Mutating a minibinder against shikimate kinase

The target is shikimate kinase from Paenibacillus oryzisoli.

Target sequence: MNIVLIGMSGAGKSTLGVLLAKALGMDFVDTDIVIQKREGKLLQEIIDHDGIERFLAIEESTVSELQLKDCVISTGGSVIYSDKAMNILQQHGQIIYLHVPYEEIQRRLINVTTRGIVIKKGNTLKDVYEERVPLYTKFSDITIDCSNKDIEQCISEMIKKVQGRH

Starting minibinder: NEEDEEFVRSIVRQIKPLIDQMSETDDLAEMIRLDKQVDELLKNATLRQRRKIWRRLAKYILGKGDRFLSRLIYVVFFVNN

A model of the two together, with the target as the first chain:
């Protein structure tokens, strides 16, 4: 069974994901890195040159073609726009939503280099956040808020909730 | 228990120098080799011991900075792929 991390860019999916995988003795996959290897391009290059709809199609096909077991999977923030991808991930794993309040996401993205945020013309980061939170909630089996917690506390909470669920 | 805590402390002490070496090298192949040595030290750890070890190491790894974290994420993915 896999453990799948979903949430906004800046939520800490890859950092928490790799450390969670190490703590559980599981493999780790970052779907954004898989996309970049397959396409030979950075995510932002794909979005800028090929457009958002093409990027979402690549993300959907990449995630849908993964055949992973006993793996911690860090996903891109837009993966929840694909019902197909999310259904496959749900069939083979538990979905953890790493929830972070909007104000914290905004602060993190200002102060950290980010890769490929899908924002449609005319939308703000807040618009994207408000649109996505219901989708993250809809698809998640577990919601964890790691704002204002140290990483040790976050990892311990994730392990406890995954092992306590059926 | 005390045997568990002594094992955990011993393994953490042995892993920290490997993390230091990983943070200091620019050579990806060297980072992969060092990560395999970390995994070898953990091969006989129970899941409980492994969780305790990584809880202590998480803080140490974060202290190395964002550049190291990004490289570690890439190495862990590359080795498993």
């Amino acid at each position: 069974m896999n453990i799948v991390l979903i949430g906004m860019s800046g939520a800490g999916k890859s950092t928490l994901g790799v450390l969670l995988a190490k703590a559980l003795g599981m493999d780790f996959v970052d779907t954004d890195i898989v996309i970049q290897k397959r396409e030979g391009k950075l995510l932002q290059e794909i979005i800028d040159h090929d457009g958002i709809e093409r990027f979402l199609a690549i993300e959907e096909s990449t995630v849908s073609e993964l055949q992973l077991k006993d793996c911690v999977i860090s996903t891109g923030g837009s993966v929840i726009y694909s019902d197909k991808a999310m259904n496959i991930l749900q069939q083979h794993g538990q979905i953890i939503y790493l929830h972070v309040p909007y104000e914290e996401i905004q602060r993190r993205l200002i102060n950290v280099t980010t890769r490929g945020i899908v924002i449609k013309k005319g939308n703000t980061l807040k618009d994207v956040y408000e649109e996505r939170v219901p989708l993250y909630t809809k698809f998640s089996d577990i919601t964890i808020d790691c704002s204002n917690k140290d990483i040790e506390q976050c990892i311990s909470e994730m392990i406890k909730k995954v092992q306590g669920r059926h | 228990n005390e045997e568990d805590e002594e094992f955990v402390r011993s393994i953490v002490r042995q892993i920290k120098p490997l993390i230091d070496q990983m943070s200091e090298t620019d050579d990806l192949a060297e980072m992969i080799r060092l990560d395999k040595q970390v995994d070898e030290l953990l091969k006989n750890a129970t899941l409980r011991q492994r969780r305790k070890i990584w809880r202590r190491l998480a803080k140490y790894i974060l202290g190395k900075g964002d550049r190291f974290l990004s490289r570690l994420i890439y190495v862990v993915f590359f080795v498993n792929n």

All structures here are computer models, and every effect on binding is a prediction drawn from those models rather than a measurement.

The first candidate changes L to K at position 62, in the binder's third helix, and is predicted to be neutral. The leucine rests against the target's I151, and the lysine keeps that contact. Lysine has a long hydrocarbon stem beneath its charge, which can probably stand in for leucine here. With nothing gained, the starting design is kept.

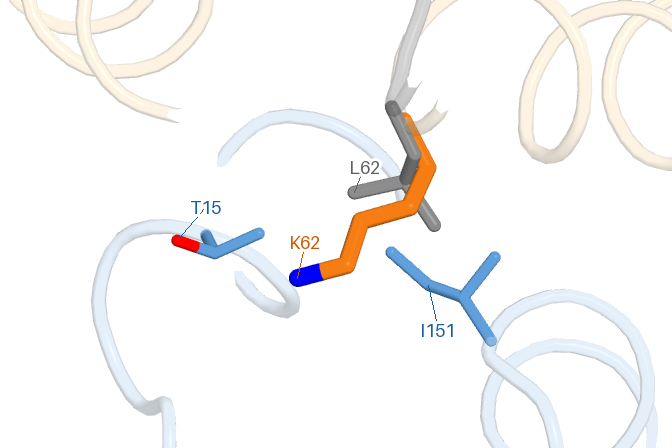
L to K at position 62 near the target's T15 and I151, with the old side chain in gray, the new one in orange and target residues in blue. Only one of the repeated predictions is pictured each time, with dashes for its possible hydrogen bonds; the text counts only contacts that most of the models share.

Changing F to Q at position 77, in the loop after the binder's fourth helix, sends computed binding sharply up. The phenylalanine lies across the target's V29, I33, V34 and K37, while the glutamine touches only V29 and I33. Elsewhere, the binder's K59 gains a salt bridge to the target's D150. Fewer contacts at the mutated position hardly explain so large a gain, but the target's D30 and K37 make this patch partly polar, and a flexible amide may suit it better than an aromatic ring. This becomes the best design so far, and Q77 is carried forward.

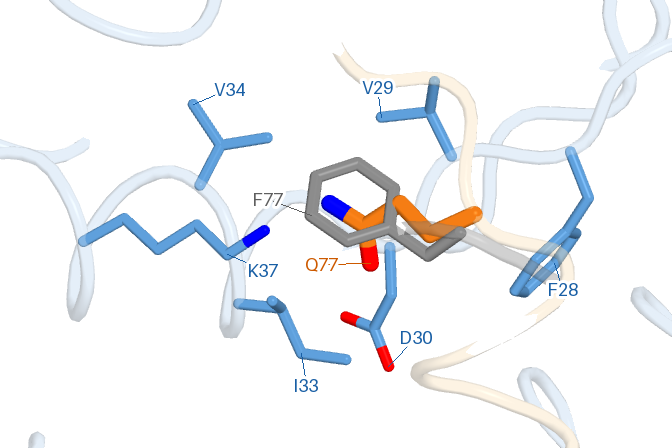
F to Q at position 77, with the target's F28, V29, D30, I33, V34 and K37.

Next door in the same loop, F to D at position 78 leaves computed binding about where it was. The phenylalanine has no consistent contact with the target, whereas the aspartate forms a salt bridge with the target's K37. The binder's N80 also picks up a hydrogen bond to the backbone of the target's F28. Polar pairs at the edge of an interface compete with water, which may be why these bring no clear benefit. F78 stays.

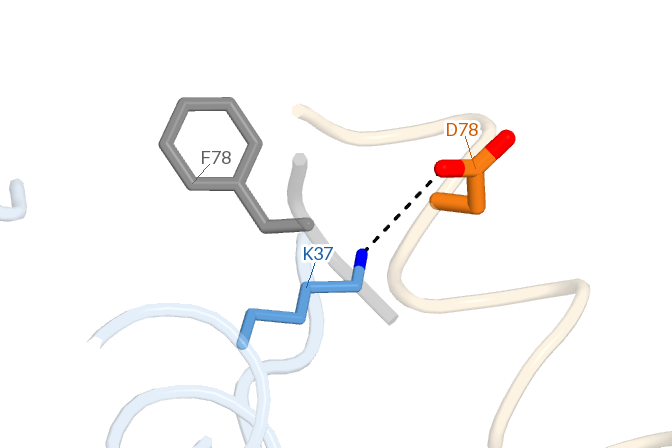
F to D at position 78 beside the target's K37, with the old binder superimposed on the new pose.

The mutation I to L at position 73, in the fourth helix, is predicted to be strongly deleterious. Both side chains contact the target's S14, V18 and F28, and the visible difference is that the binder's L69 loses its contact with the target's T15. Leucine is the same size as isoleucine but branches one carbon farther from the backbone. A plausible reading is that this site is particular about shape, and that accommodating leucine disturbs the preceding turn of the helix. The isoleucine is retained.

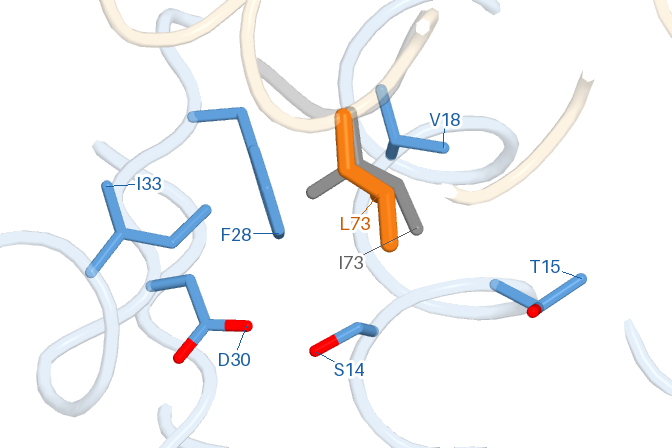
I to L at position 73, with the target's S14, T15, V18, F28, D30 and I33.

With R to E at position 51, in the third helix, computed binding goes up. The glutamate lies against the target's I159, as the arginine did, and one turn along, the binder's R55 gains a contact with the target's I155. The arginine belongs to a very basic stretch of the binder, and the target's R165 is nearby, so removing it may relieve some repulsion or crowding. E51 joins Q77 in the best design so far.

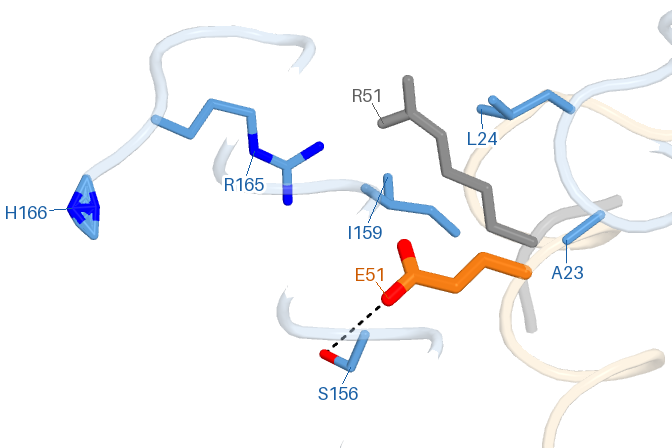
R to E at position 51, with the target's A23, L24, S156, I159, R165 and H166.

Swapping D to E at position 35, in the binder's second helix, makes no appreciable difference to computed binding. Either acid forms a salt bridge with the target's K22, whose flexible side chain can presumably adjust to the extra methylene. Farther away, the binder's N80 gains a hydrogen bond to the backbone of the target's F28, and the binder's Y74 loses contact with the target's K37. The design keeps D35.

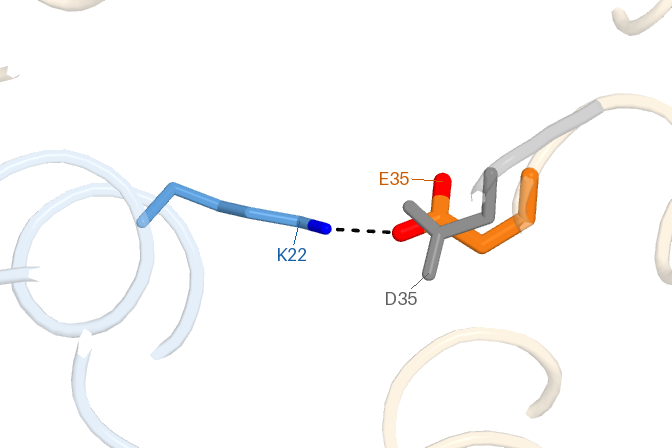
D to E at position 35, with the target's K22.

Back at position 51, a candidate with E to I is predicted to be neutral. The isoleucine keeps the contact with the target's I159 and adds one with its L24, which the binder's L47 now touches too. The binder's R55 gives up the target's I155 in exchange for a salt bridge to E152 and a hydrogen bond to S156. Since a hydrophobic residue does about as well as an acid, the earlier gain probably owes more to losing the arginine than to adding a negative charge. E51 remains.

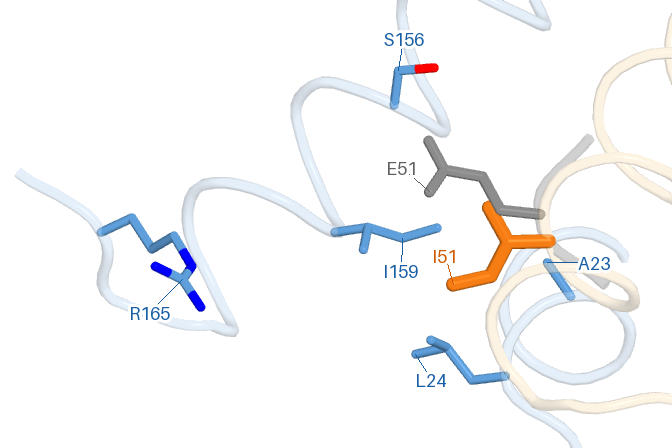
E to I at position 51, with the target's A23, L24, S156, I159 and R165.

Computed binding goes down steeply with Q to K at position 77. In the model of the best design so far, the glutamine contacts the target's V29, D30 and I33 and makes a hydrogen bond to the backbone of D30. Lysine still reaches D30 and I33 but loses both V29 and the hydrogen bond, and the binder's R55 slips off the target's I155. The positive charge finds no salt bridge with D30 and may be unwelcome near the target's K37. As phenylalanine and lysine both fall well short of glutamine, the site seems to favor a neutral side chain that can bond to the backbone. Q77 is kept.

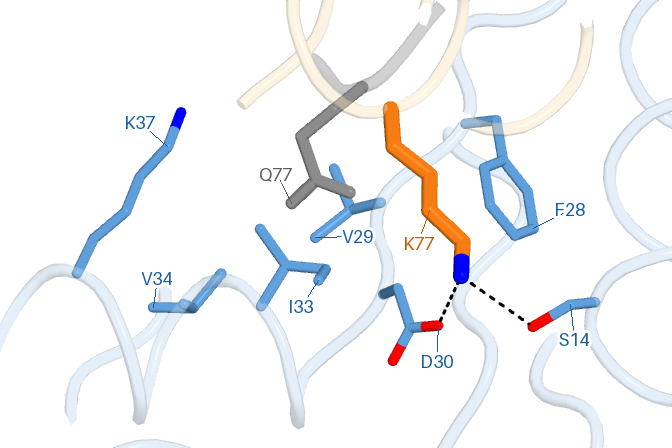
Q to K at position 77, with the target's S14, F28, V29, D30, I33, V34 and K37.

The candidate with D to L at position 39, in the second helix, also shows a large drop in computed binding. The aspartate is the second of the binder's acids to form a salt bridge with the target's K22. With leucine, the modelling fails to settle on a reliable complex, so the new contacts cannot be read. Leucine cannot pair with a charge, and the likely inference is that this salt bridge helps hold the binder in place. The mutation is discarded.

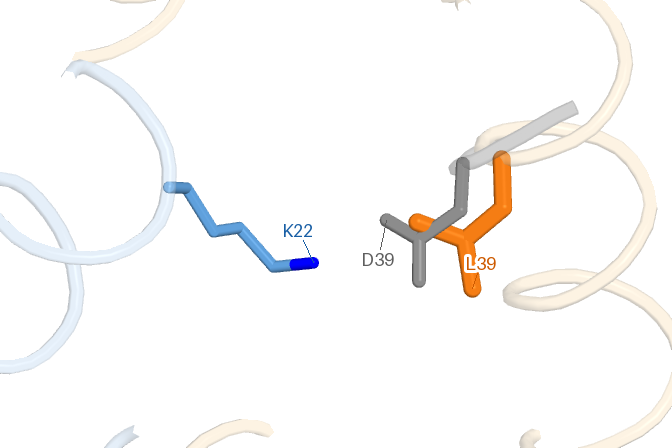
D to L at position 39, with the target's K22.

In the third helix, R to N at position 55 is predicted to be deleterious. The arginine lies along the target's E152 and I155. The shorter asparagine keeps E152 and makes a hydrogen bond to the target's S156, but does not reach I155. The binder's L47 gains the target's L24, while the binder's Y74 loses the target's K37. The new hydrogen bond apparently does not repay the loss of arginine's hydrocarbon stem, and asparagine is also a poor helix former. R55 stays in place.

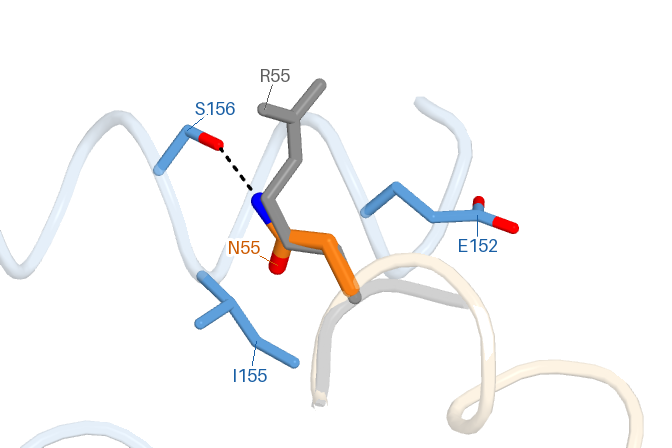
R to N at position 55, with the target's E152, I155 and S156.

Changing L to D at position 42, in the second helix, is predicted to be beneficial. The leucine makes no lasting contact with the target, and the aspartate only grazes the target's K22. Around it the interface shifts a little: the binder's L47 and A58 gain contacts with the target's L24 and L19 respectively, while the binder's I61 loses L19 and its R50 loses a hydrogen bond to the K22 backbone. More negative charge near K22 could help even without a salt bridge, as could the altered seating of the third helix, and the contacts do not distinguish the two. D42 is carried into the best design so far, alongside E51 and Q77.

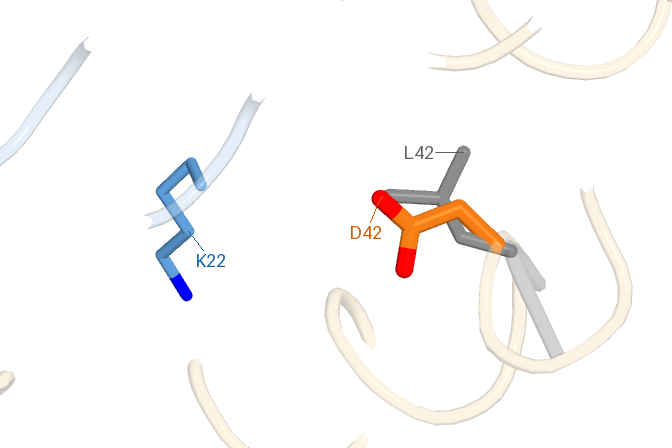
L to D at position 42, with the target's K22.

Computed binding holds steady with R to I at position 55. The arginine now contacts the target's E152, I155 and S156, with a hydrogen bond to S156, and isoleucine touches all three without that bond. The binder's E51 switches its own hydrogen bond from the target's S156 to Q163. The binder's I61 replaces A58 against the target's L19, and the binder's L72 gains the target's V18. Set beside the asparagine result, this suggests that position 55 needs nonpolar bulk more than a charge or a hydrogen bond. The arginine is retained.

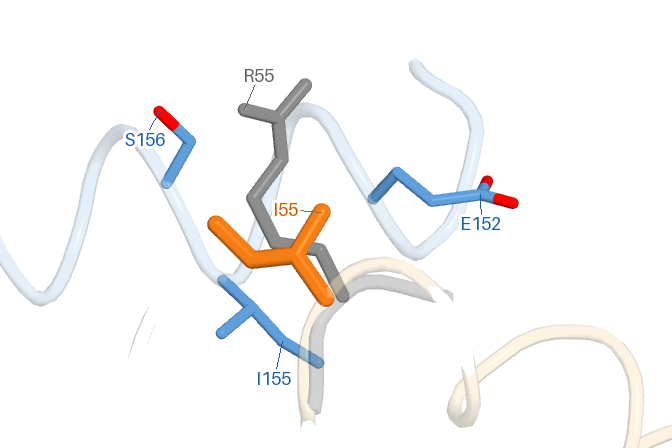
R to I at position 55, with the target's E152, I155 and S156.

The mutation R to Y at position 50, in the third helix, is predicted to be severely deleterious. The arginine runs over the target's A23, L24 and G25, where a helix ends and turns into a loop. The tyrosine candidate yields no trustworthy placement on the target, so any explanation is tentative. A rigid ring may be unable to follow this surface as a flexible arginine does, and the positive charge may matter too. R50 is kept.

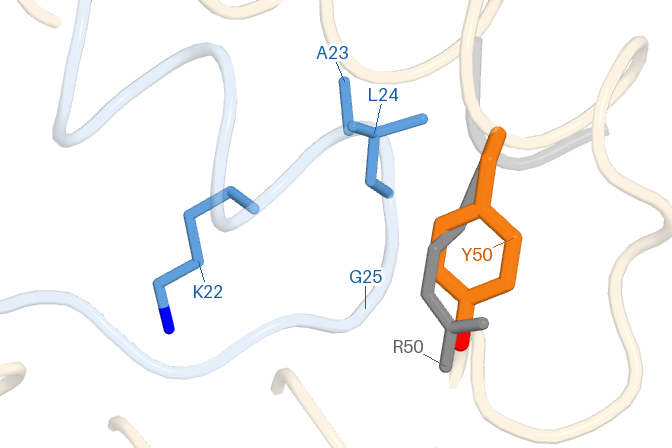
R to Y at position 50, with the target's K22, A23, L24 and G25.

Farther along that helix, K to R at position 59 has essentially no effect on computed binding. The lysine only brushes the target's I151 and E152, whereas arginine forms salt bridges with the target's D150 and E152. As at position 78, the new charge pairs bring no clear gain, perhaps because these groups are already well served by water. K59 remains.

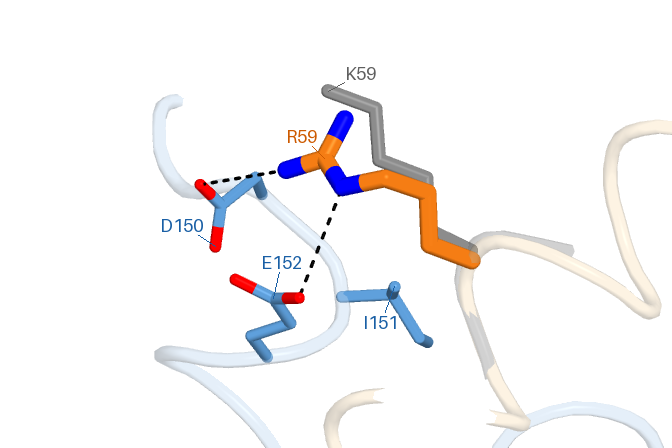
K to R at position 59, with the target's D150, I151 and E152.

A candidate with A to D at position 29, in the second helix, is predicted to be neutral. Neither side chain makes a sustained contact with the target, so the added charge has no evident partner. The mutation is not adopted.

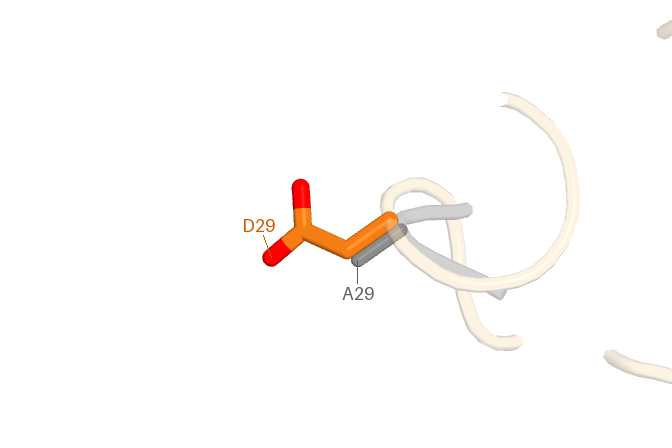
A to D at position 29, with no target residue close enough to be drawn.

The best design overall carries three mutations: L to D at position 42, R to E at position 51 and F to Q at position 77. Its computed binding is far above that of the starting design, and its interface is modelled with confidence.

Final minibinder: NEEDEEFVRSIVRQIKPLIDQMSETDDLAEMIRLDKQVDELDKNATLRQREKIWRRLAKYILGKGDRFLSRLIYVVQFVNN

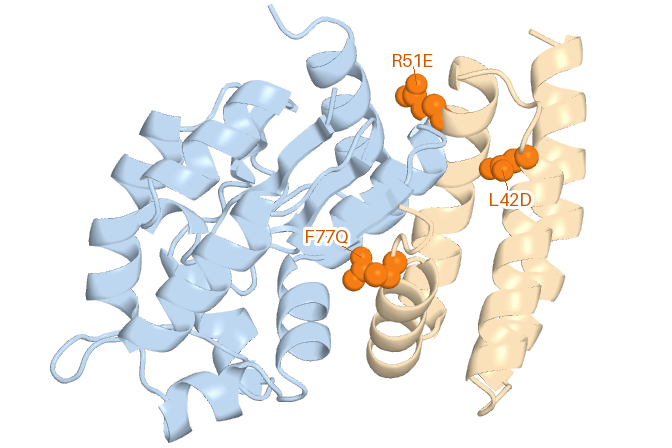
The whole final complex, with the target in pale blue, the binder in pale orange and the side chains that differ from the start as orange spheres.

The predictions favor a binder that surrounds the target's K22 with acids. Aspartate or glutamate serves at binder position 35, the aspartate at 39 appears essential compared with leucine, and a further aspartate at 42 helps. Against the target's S14, V18 and F28, they favor isoleucine at position 73, where even leucine is costly. At position 77 they favor a neutral amide that can touch the target's V29 and I33 and bond to the D30 backbone, in place of an aromatic ring or a positive charge.

Along the binder's third helix, the predictions favor keeping arginine at 50 over the target's A23 to G25 and avoiding tyrosine there. At 51, beside the target's I159, glutamate or isoleucine is preferred to arginine. Position 55 appears to need enough hydrocarbon to cover the target's I155, which arginine and isoleucine supply and asparagine does not, while 62 accepts leucine or lysine against the target's I151. The binder's L47, W54, A58, L69, Y74 and V76 complete the modelled interface, though their preferences are untested. Extra salt bridges from positions 59 and 78 bring no clear predicted benefit, so they rank behind preserving the acids around the target's K22 and the fit of binder residues 50, 73 and 77.